# Fitting a nanobody to a valine-rich strand surface on dihydrodipicolinate reductase

The target was dihydrodipicolinate reductase from Alphaproteobacteria, in a sequence that may be only one domain of the enzyme. The site poses a mixed chemical problem. Much of it is β-strand surface lined with valine, phenylalanine and tyrosine, which calls for oily side chains that fill space and shut out water. Glycines leave parts of that surface nearly bare, and glutamate and arginine sit among the greasy patches, so a binder also has to answer charge with charge.

The binder was a nanobody, a single antibody domain that reaches its target through three loops, CDR1, CDR2 and CDR3. In the starting model, CDR3 supplied most of the contacts. Both chains are numbered sequentially from their first residue, not by an antibody scheme.

Nobody measured binding here: the structures and the outcomes alike were computed by a structure prediction model.

Target sequence: MIIQLAAALLLQSMATDTLVDNALLVSGPEGAYTVFFEEDGTYTTNVGVAGNWHVDGDQFCVERETGAANCQPLIADLAIGNSWTGQNANGDDVTFTLIARE

Starting nanobody, the first template: QVQLVESGGGLVQAGGSLRLSCAASGYTEDIAVMGWFRQAPGKEREGVAAMILRDGRTLYADSVKGRFTISRDKGKNTVYLQMDSLKPEDTATYYCAALIVYSLIDFRLQWGQGTQVTVSS

Structure prediction before any mutation:
Amino acid sequence: MIIQLAAALLLQSMATDTLVDNALLVSGPEGAYTVFFEEDGTYTTNVGVAGNWHVDGDQFCVERETGAANCQPLIADLAIGNSWTGQNANGDDVTFTLIARE
Amino acid sequence: QVQLVESGGGLVQAGGSLRLSCAASGYTEDIAVMGWFRQAPGKEREGVAAMILRDGRTLYADSVKGRFTISRDKGKNTVYLQMDSLKPEDTATYYCAALIVYSLIDFRLQWGQGTQVTVSS
Repeated sequence: MIIQLAAALLLQSMATDTLVDNALLVSGPEGAYTVFFEEDGTYTTNVGVAGNWHVDGDQFCVERETGAANCQPLIADLAIGNSWTGQNANGDDVTFTLIARE
Repeated sequence: QVQLVESGGGLVQAGGSLRLSCAASGYTEDIAVMGWFRQAPGKEREGVAAMILRDGRTLYADSVKGRFTISRDKGKNTVYLQMDSLKPEDTATYYCAALIVYSLIDFRLQWGQGTQVTVSS
């Protein structure tokens, strides 16, 4: 119980650190944009959207300044170049790719 | 729904100027970026200029830097493209575009119908 809880807390901290050190490319059928996570729990994007974020177990959640929270899955192997998918409201694939900060 | 209406295209001689306008109407609250693309016959559509509406940052294609200026009206979702020192290679259909971001995963690129710019020698 305590060891399993400690392992979960370490995984959450490592995912948070990895997201902060890098950037997240969000790609859909009509374009892409990049999300920059900050250690203070804020995020920005290269398109002017901003808000707050956190990791919740095996998900990451963003809360826009004027909108509802949106939570999406994280892959277990969170490393530069790895990607995974979610689906938008229309059922189209949206791809998340971890990339280096530039 | 967001509608984009371009105006200001036309025929101009090389070295001349034109100013394009793009007015956004409808549900404009979630527009994050407005900008201009162009497409010449037989070529792919390419980005020309864009403005991030929240803070006014601008981006330009290298081919137009120093000649084209994107701007907006205060408090409005109307953007302009001032095109100076026009060259024949600037001849294209110019499209206004708006990136609308509803959520992390729900975003779309809305297009205008385009306006023709023709630069003669």

Each trial below was compared with the template of the moment, which changed only when a variant was predicted to be better.

## Trial 1: Arg54 to His with Ile105 to Leu

Together, these mutations were predicted to make binding much weaker, so the template stayed as it was. In the template, Arg54 in CDR2 lay against target Gly48 and formed a salt bridge with target Glu65. Ile105 in CDR3 packed against target Gln72, Asn88, Val94 and Phe96. The model could not place the variant reliably, so its new contacts cannot be read. Leucine is as oily as isoleucine but branches at a different point, so a poorer fit at 105 is one possible reason. The pair leaves the blame undivided.

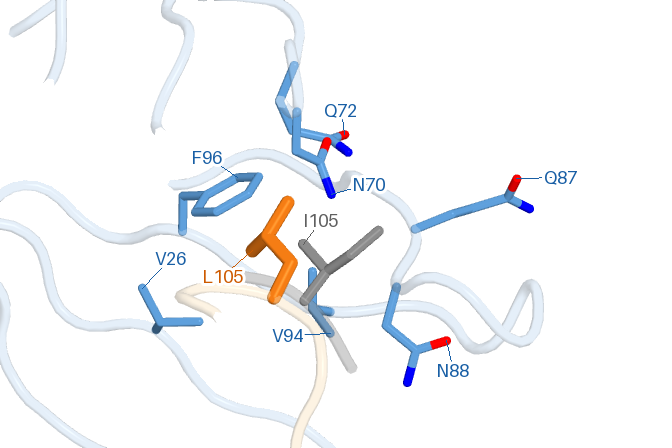
Close-up of Ile105 to Leu, old side chain gray and new one orange, with target residues including Gln72, Asn88, Val94 and Phe96 in blue. In every panel, a dashed line is a polar contact in that particular model; only those that persist from model to model count as bonds in the text.

## Trial 2: Ile52 to Lys with Phe107 to Trp

The interface with the target after this pair was predicted to be far less stable, and neither mutation was kept. Ile52 in CDR2 had packed on target Val47. Phe107 in CDR3 had covered target Val26, Gly28, Gly31 and Tyr33. No trustworthy placement came back for the variant. Tryptophan is bulkier than phenylalanine and may have outgrown its space, though the lysine could equally be at fault.

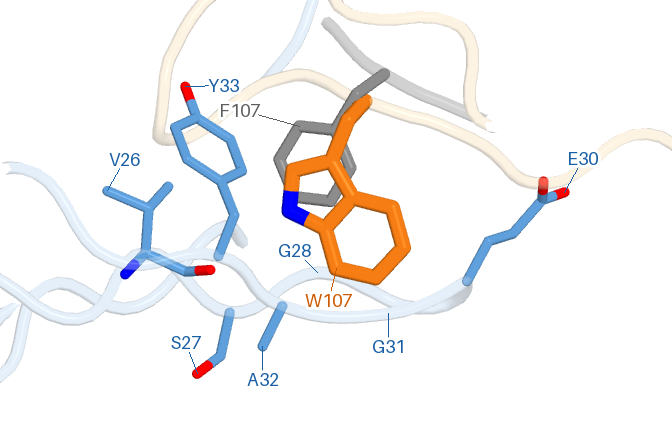
Close-up of Phe107 to Trp, laid onto the earlier design's pose, with target residues including Val26, Gly28, Gly31 and Tyr33.

## Trial 3: Leu99 to Tyr

The Leu99 to Tyr variant was predicted to be less able to bind the target, and the template was unchanged. Leu99 in CDR3 had packed on target Val47. Tyr99 kept that contact, and its side chain added a hydrogen bond to the backbone of target Ala32. The contacts alone therefore do not explain the loss. One possibility is that burying a polar hydroxyl cost more than the new bond returned.

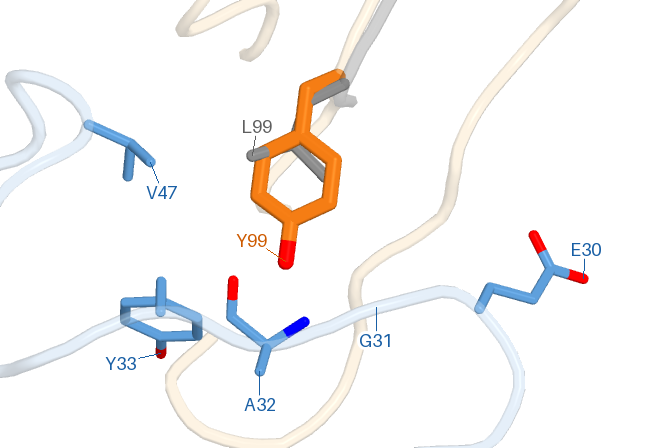
Close-up of Leu99 to Tyr, with target residues including Ala32, Tyr33 and Val47.

## Trial 4: Arg54 to Ser with Tyr102 to Asp

The short version for this pair: likely no real change in predicted binding, and the template was retained. Ser54 lost the salt bridge to target Glu65 and only grazed Gly48. In CDR3, the backbone of Tyr102 had hydrogen-bonded to target Arg64; Asp102 stayed near that arginine without a clear bond. Leu104 also lost its packing on target Asn70. A negative aspartate near a positive arginine may have offset the lost salt bridge, but only separate tests could show that.

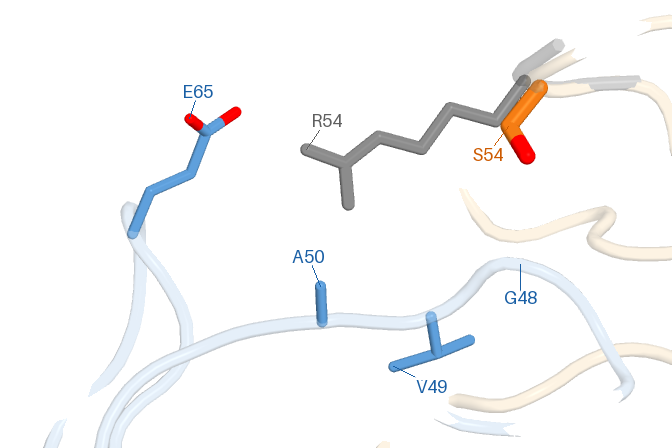
Close-up of Arg54 to Ser, with target residues Gly48, Val49, Ala50 and Glu65.

## Trial 5: Leu104 to Tyr with Asp106 to Glu

My read on this pair: probably a large loss in predicted affinity, with nothing carried forward. Leu104 in CDR3 had packed on target Phe60, Val62, Asn70 and Phe96, while its backbone hydrogen-bonded to target Tyr33. The side chain of Asp106 had hydrogen-bonded to the backbone of target Ala89. The variant's pose was too uncertain to interpret. Tyrosine is larger than leucine and carries a polar hydroxyl, which may suit that oily cluster poorly, but the trial does not separate the two mutations.

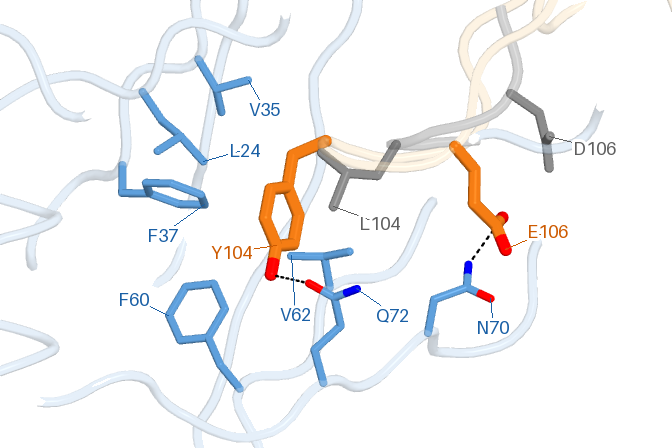
Close-up of Leu104 to Tyr and Asp106 to Glu, with target residues including Phe60, Val62 and Asn70.

## Trial 6: Ser103 to Tyr

Ser103 to Tyr was predicted to make binding weaker, and the template kept its serine. Ser103 in CDR3 had sat at the fringe of target Tyr33, Arg64 and Asn70. Tyr103 packed firmly on Arg64 and Asn70, while neighboring Leu104 lost its own contact with Asn70. More contact at one position did not mean a better design. The likeliest reason is bulk, in a place that had held a small residue.

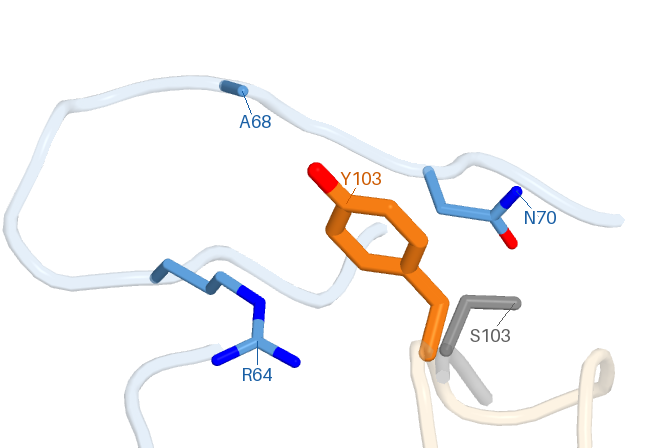
Close-up of Ser103 to Tyr, with target residues Arg64, Ala68 and Asn70.

## Trial 7: Val101 to Ser with Phe107 to Tyr

After this pair, the interface with the target was predicted to be much less stable, and the template stood. Val101 in CDR3 had packed on target Val49, with its backbone hydrogen-bonded to target Arg64. Phe107 had covered Val26, Gly28, Gly31 and Tyr33 of the target. The model gave no dependable view of the replacements. Serine is smaller and more polar than valine, so it probably offered Val49 a poorer partner; how much the tyrosine contributed is unknown.

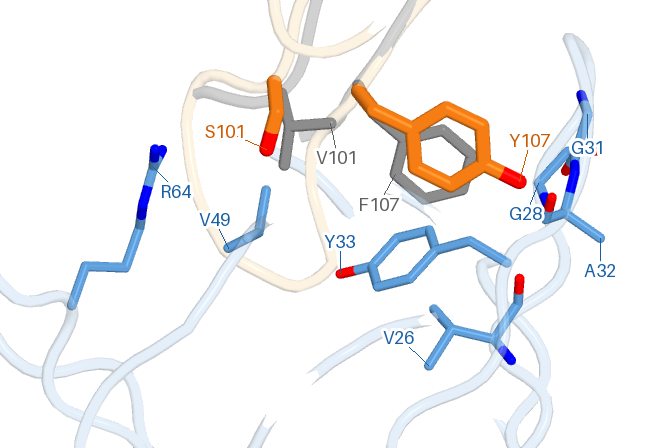
Close-up of Phe107 to Tyr and Val101 to Ser, laid onto the earlier design's pose, with target residues including Val26, Tyr33, Val49 and Arg64.

## Trial 8: Tyr102 to Gly with Leu109 to Pro

This variant was predicted to be far less able to bind the target, and both mutations were dropped. The two CDR3 residues had each contributed through the backbone, Tyr102 by a hydrogen bond to target Arg64 and Leu109 by one to target Glu30. Neither bond could be confirmed in the variant, whose placement was unreliable. Glycine loosens a backbone and proline stiffens it, so the loop may have lost the shape it needed. Which change mattered more is open.

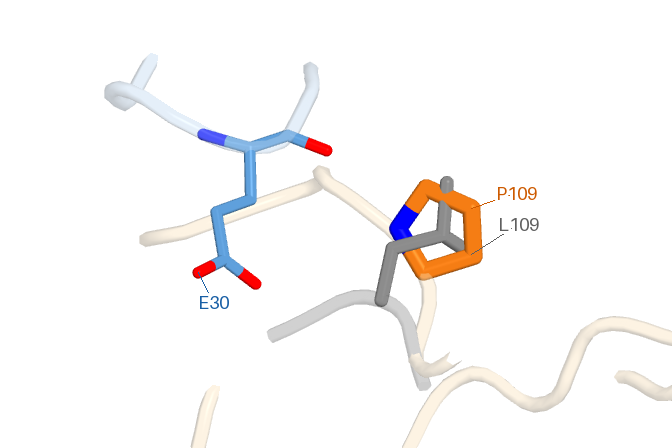
Close-up of Leu109 to Pro, laid onto the earlier design's pose, with target residue Glu30.

## Trial 9: Leu104 to Gln

The short version for Leu104 to Gln: likely much worse predicted binding, with the template untouched. This time position 104 was changed alone. Leucine had filled the space beside target Phe60, Val62, Asn70 and Phe96, and the model found no convincing placement once glutamine replaced it. Glutamine is similar in size but polar, so the probable reason is the cost of putting an amide among oily side chains.

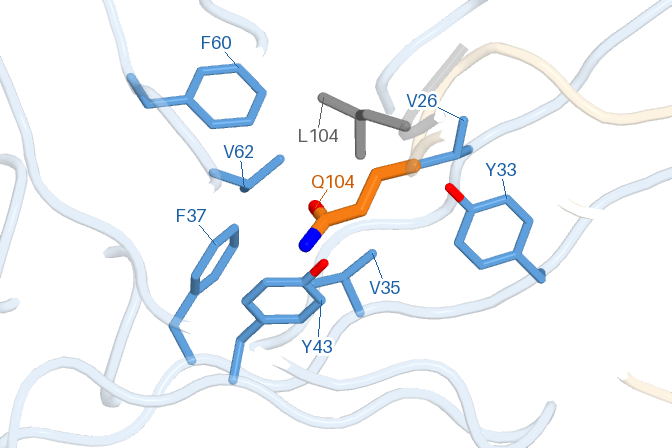
Close-up of Leu104 to Gln, laid onto the earlier design's pose, with target residues including Tyr33, Phe60 and Val62.

## Trial 10: Ser103 to Thr

My read on Ser103 to Thr: probably a gain in predicted affinity, and Thr103 became part of the template. The contacts do not explain why. Like serine, threonine only skirted target Tyr33, Arg64 and Asn70, and Leu104 again lost its packing on Asn70. Threonine adds just one methyl group, so it may have filled a little more space without the bulk of tyrosine.

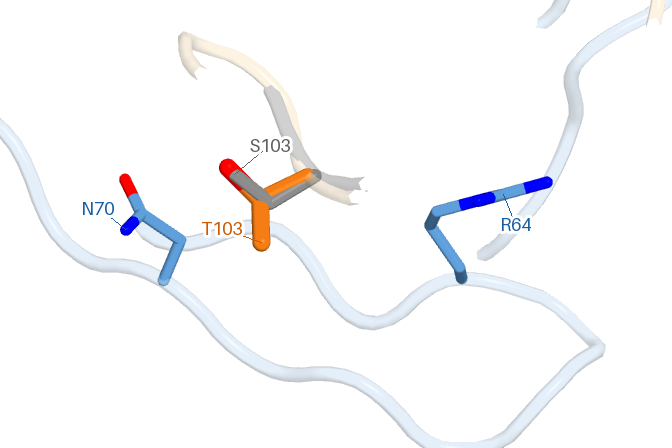
Close-up of Ser103 to Thr, with target residues Arg64 and Asn70.

## Trial 11: Phe107 to Leu with Leu109 to Trp

This pair was predicted to make binding much weaker, and the Thr103 template was kept. Phe107 had covered target Val26, Gly28, Gly31 and Tyr33, and the backbone of Leu109 had hydrogen-bonded to target Glu30. With no reliable pose, the fate of those contacts is unknown. Leucine is oily but lacks an aromatic ring, which may have left this patch less well covered. The tryptophan remained a second suspect.

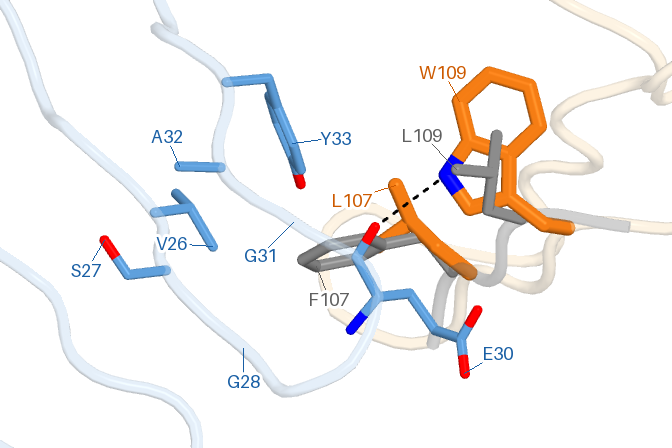
Close-up of Phe107 to Leu and Leu109 to Trp, with target residues including Val26, Gly28, Glu30 and Tyr33.

## Trial 12: Leu99 to Phe with Leu109 to Trp

With this pair in place, the interface with the target was predicted to be more stable, and both mutations entered the template. Phe99 kept the packing on target Val47 and added target Tyr33. Trp109 held the hydrogen bond to Glu30, backbone to backbone. Elsewhere, Leu104 regained Asn70, and Phe107 picked up Ser27 and Val94. An oily aromatic ring beside Tyr33 is a plausible source of the gain, though the credit is shared. Trp109 was evidently tolerable here, which shifts some suspicion in the previous trial toward the loss of Phe107.

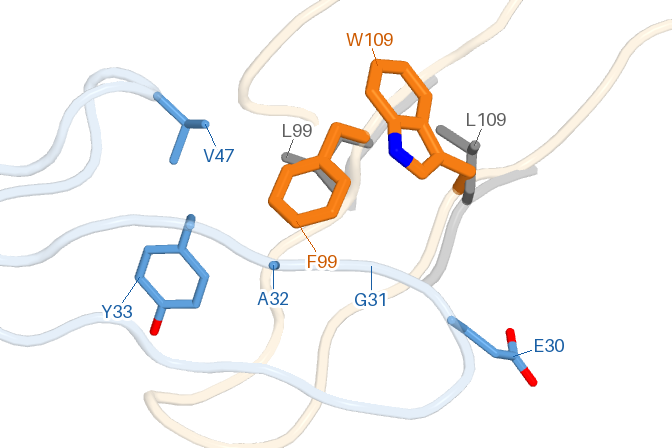
Close-up of Leu99 to Phe and Leu109 to Trp, with target residues including Glu30, Tyr33 and Val47.

## Trial 13: Asp106 to Glu

The Asp106 to Glu variant was predicted to be about as able to bind the target as before, so the template kept aspartate. Either side chain hydrogen-bonded to the backbone of target Ala89. Glutamate carries the same charge on a slightly longer chain, which probably explains the tie. The result also makes Leu104 to Tyr the likelier culprit in their earlier joint trial, although the template had changed since.

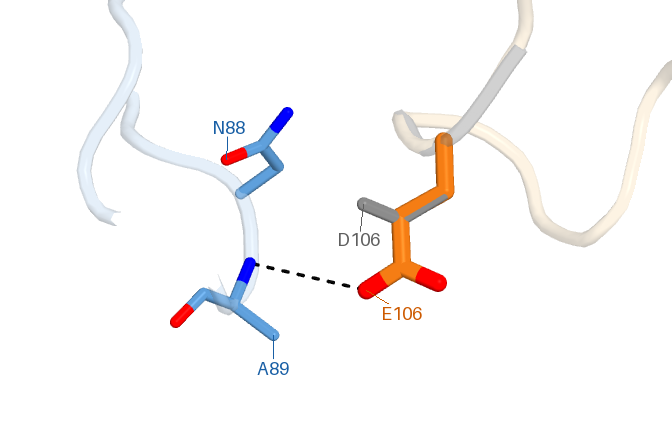
Close-up of Asp106 to Glu, with target residues Asn88 and Ala89.

## Trial 14: Ile105 to Val with Trp109 to Leu

The short version for this pair: likely better predicted binding, and both mutations were carried forward. Val105 kept the isoleucine's contacts with target Gln72, Asn88, Val94 and Phe96 and added Gln87. Leu109 retained a backbone hydrogen bond to Glu30, and Asp106 gained packing on Ala89. Valine is slightly smaller but just as oily in character, so it may have fitted this patch better. Returning leucine to 109 could also have helped.

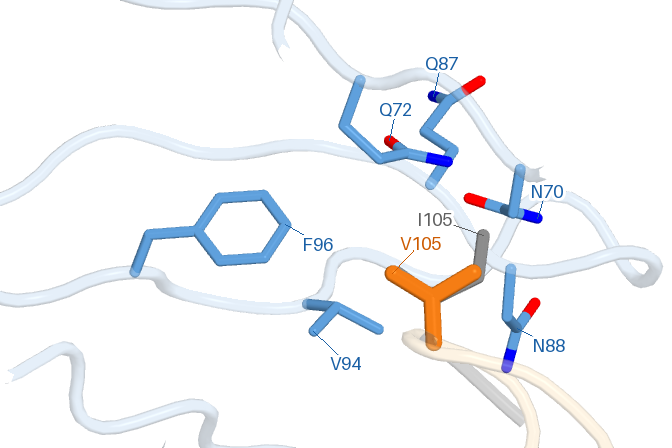
Close-up of Ile105 to Val, with target residues including Gln72, Gln87, Val94 and Phe96.

## Trial 15: Phe99 to His

My read on Phe99 to His: probably a loss in predicted affinity, so Phe99 stayed in the template. Histidine still packed on target Tyr33 but gave up Val47. It has a ring, but a smaller and more polar one, which is probably a weaker match for valine.

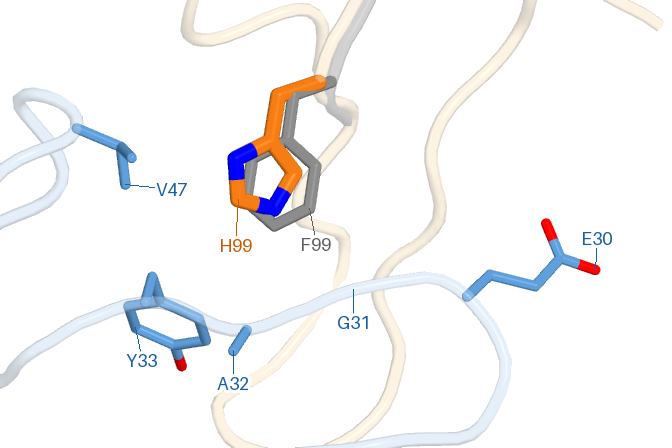
Close-up of Phe99 to His, with target residues including Tyr33 and Val47.

## Trial 16: Arg54 to Thr with Phe99 to Leu

This combination was predicted to make binding weaker, and the template did not change. Thr54 lost the salt bridge to target Glu65 and merely skimmed Gly48. Leu99 held Val47 but let go of Tyr33. Arg108 in CDR3 also lost its packing and salt bridge with target Glu30. Losing the aromatic ring beside Tyr33 is one likely contributor, but the two mutations cannot be untangled.

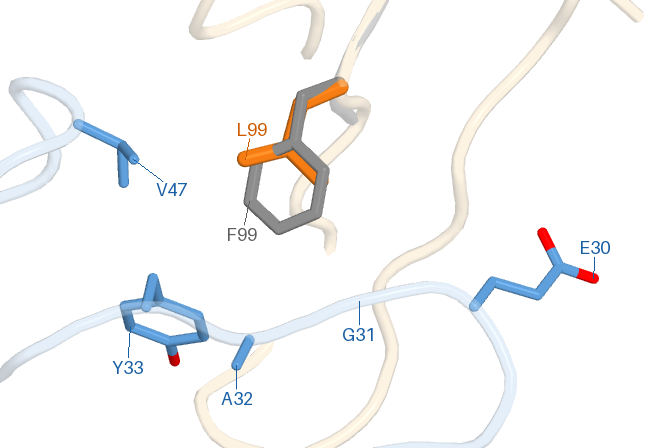
Close-up of Phe99 to Leu, with target residues including Glu30, Tyr33 and Val47.

## Trial 17: Asp30 to Ser with Ala32 to Leu

The interface with the target after this CDR1 pair was predicted to be far less stable, and the template was kept. Asp30 had formed a salt bridge with target Arg64; Ser30 made no lasting contact. Leu32 kept Ala32's packing on target Val47 and reached Val49, while Val101 lost Val49 and Arg108 lost Glu30. Uncharged serine cannot replace the salt bridge, which may account for part of the drop. The larger leucine may account for the rest.

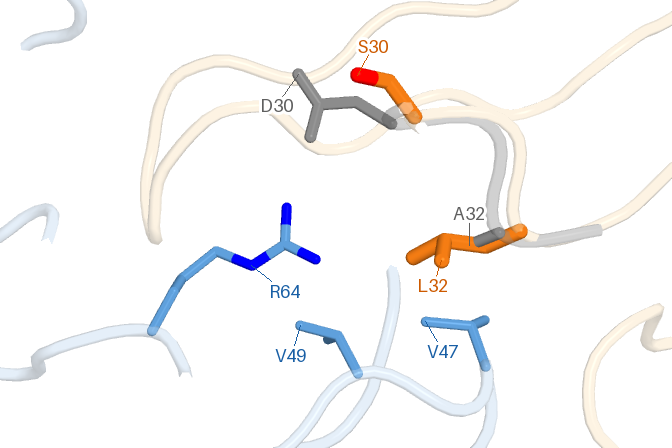
Close-up of Ala32 to Leu and Asp30 to Ser, with target residues Val47, Val49 and Arg64.

## Trial 18: Phe99 to Ile

The Phe99 to Ile variant was predicted to be far less able to bind the target, and phenylalanine was retained. Ile99 still packed on Val47 but lost Tyr33. Contacts elsewhere went too: the Asp30 salt bridge with Arg64, and the packing of Arg54 on Gly48 and of Arg108 on Glu30. Isoleucine is oily but not aromatic, so it probably could not stand in for the ring.

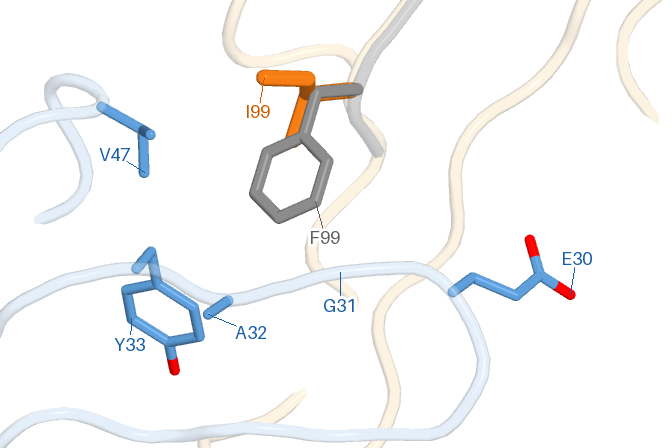
Close-up of Phe99 to Ile, with target residues including Tyr33 and Val47.

## Trial 19: Val105 to Ile with Asp106 to Gly

The short version for this pair: likely worse predicted binding, leaving the template in place. Ile105 touched the same target residues as Val105. Gly106 lost the packing on Asn88 and Ala89 as well as the hydrogen bond to the Ala89 backbone. Glycine has no side chain to make that bond, which is the more visible cause, although the isoleucine may have contributed.

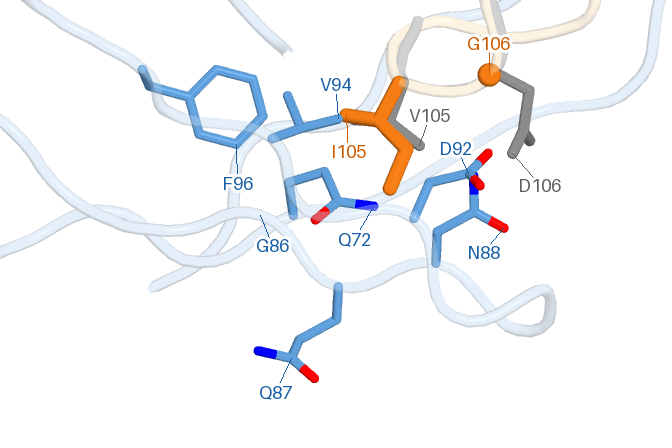
Close-up of Val105 to Ile and Asp106 to Gly, with target residues including Gln72, Asn88, Val94 and Phe96.

## The final design

The best design was the template set in Trial 14. It differed from the start by Leu99 to Phe, Ser103 to Thr and Ile105 to Val, and it was predicted to bind far better than the starting nanobody.

Final nanobody: QVQLVESGGGLVQAGGSLRLSCAASGYTEDIAVMGWFRQAPGKEREGVAAMILRDGRTLYADSVKGRFTISRDKGKNTVYLQMDSLKPEDTATYYCAAFIVYTLVDFRLQWGQGTQVTVSS

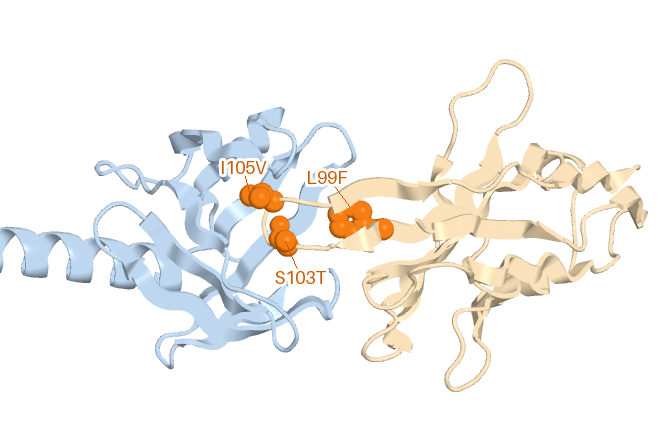
The whole final complex, target pale blue and binder pale orange, with the side chains that differ from the start shown as orange spheres.

## What this target wants from a binder

The predictions favor a CDR3 that is oily at its core and charged at its edges. Position 104 wants leucine against Phe60, Val62 and Phe96; glutamine failed there on its own, and tyrosine failed in a pair. Position 99 favors phenylalanine, which reaches both Tyr33 and Val47. Tyrosine, histidine and isoleucine were all predicted to be worse, as was leucine when paired with a change at 54.

Position 105 suits a branched oily residue, with valine apparently ahead of isoleucine, while leucine appeared only in a failed pair. Position 107 is best left as phenylalanine: tryptophan, tyrosine and leucine all sat in failing pairs, though none was tested alone. Position 103 favors small residues, threonine over serine, and not tyrosine.

At 106, an acidic side chain, aspartate or glutamate, appears to serve equally well for reaching the Ala89 backbone. Positions 101, 102, 104 and 109 also contribute through their backbones, so glycine and proline are risky there. At 109, leucine and tryptophan each appeared in improved designs.

Around the rim, Asp30 facing Arg64 and Arg108 facing Glu30 look worth keeping. Arg54 facing Glu65 is less certain, since one pair that lost it came out even. Above all, the predictions advise against polar groups in the oily core and against judging a mutation by its number of contacts.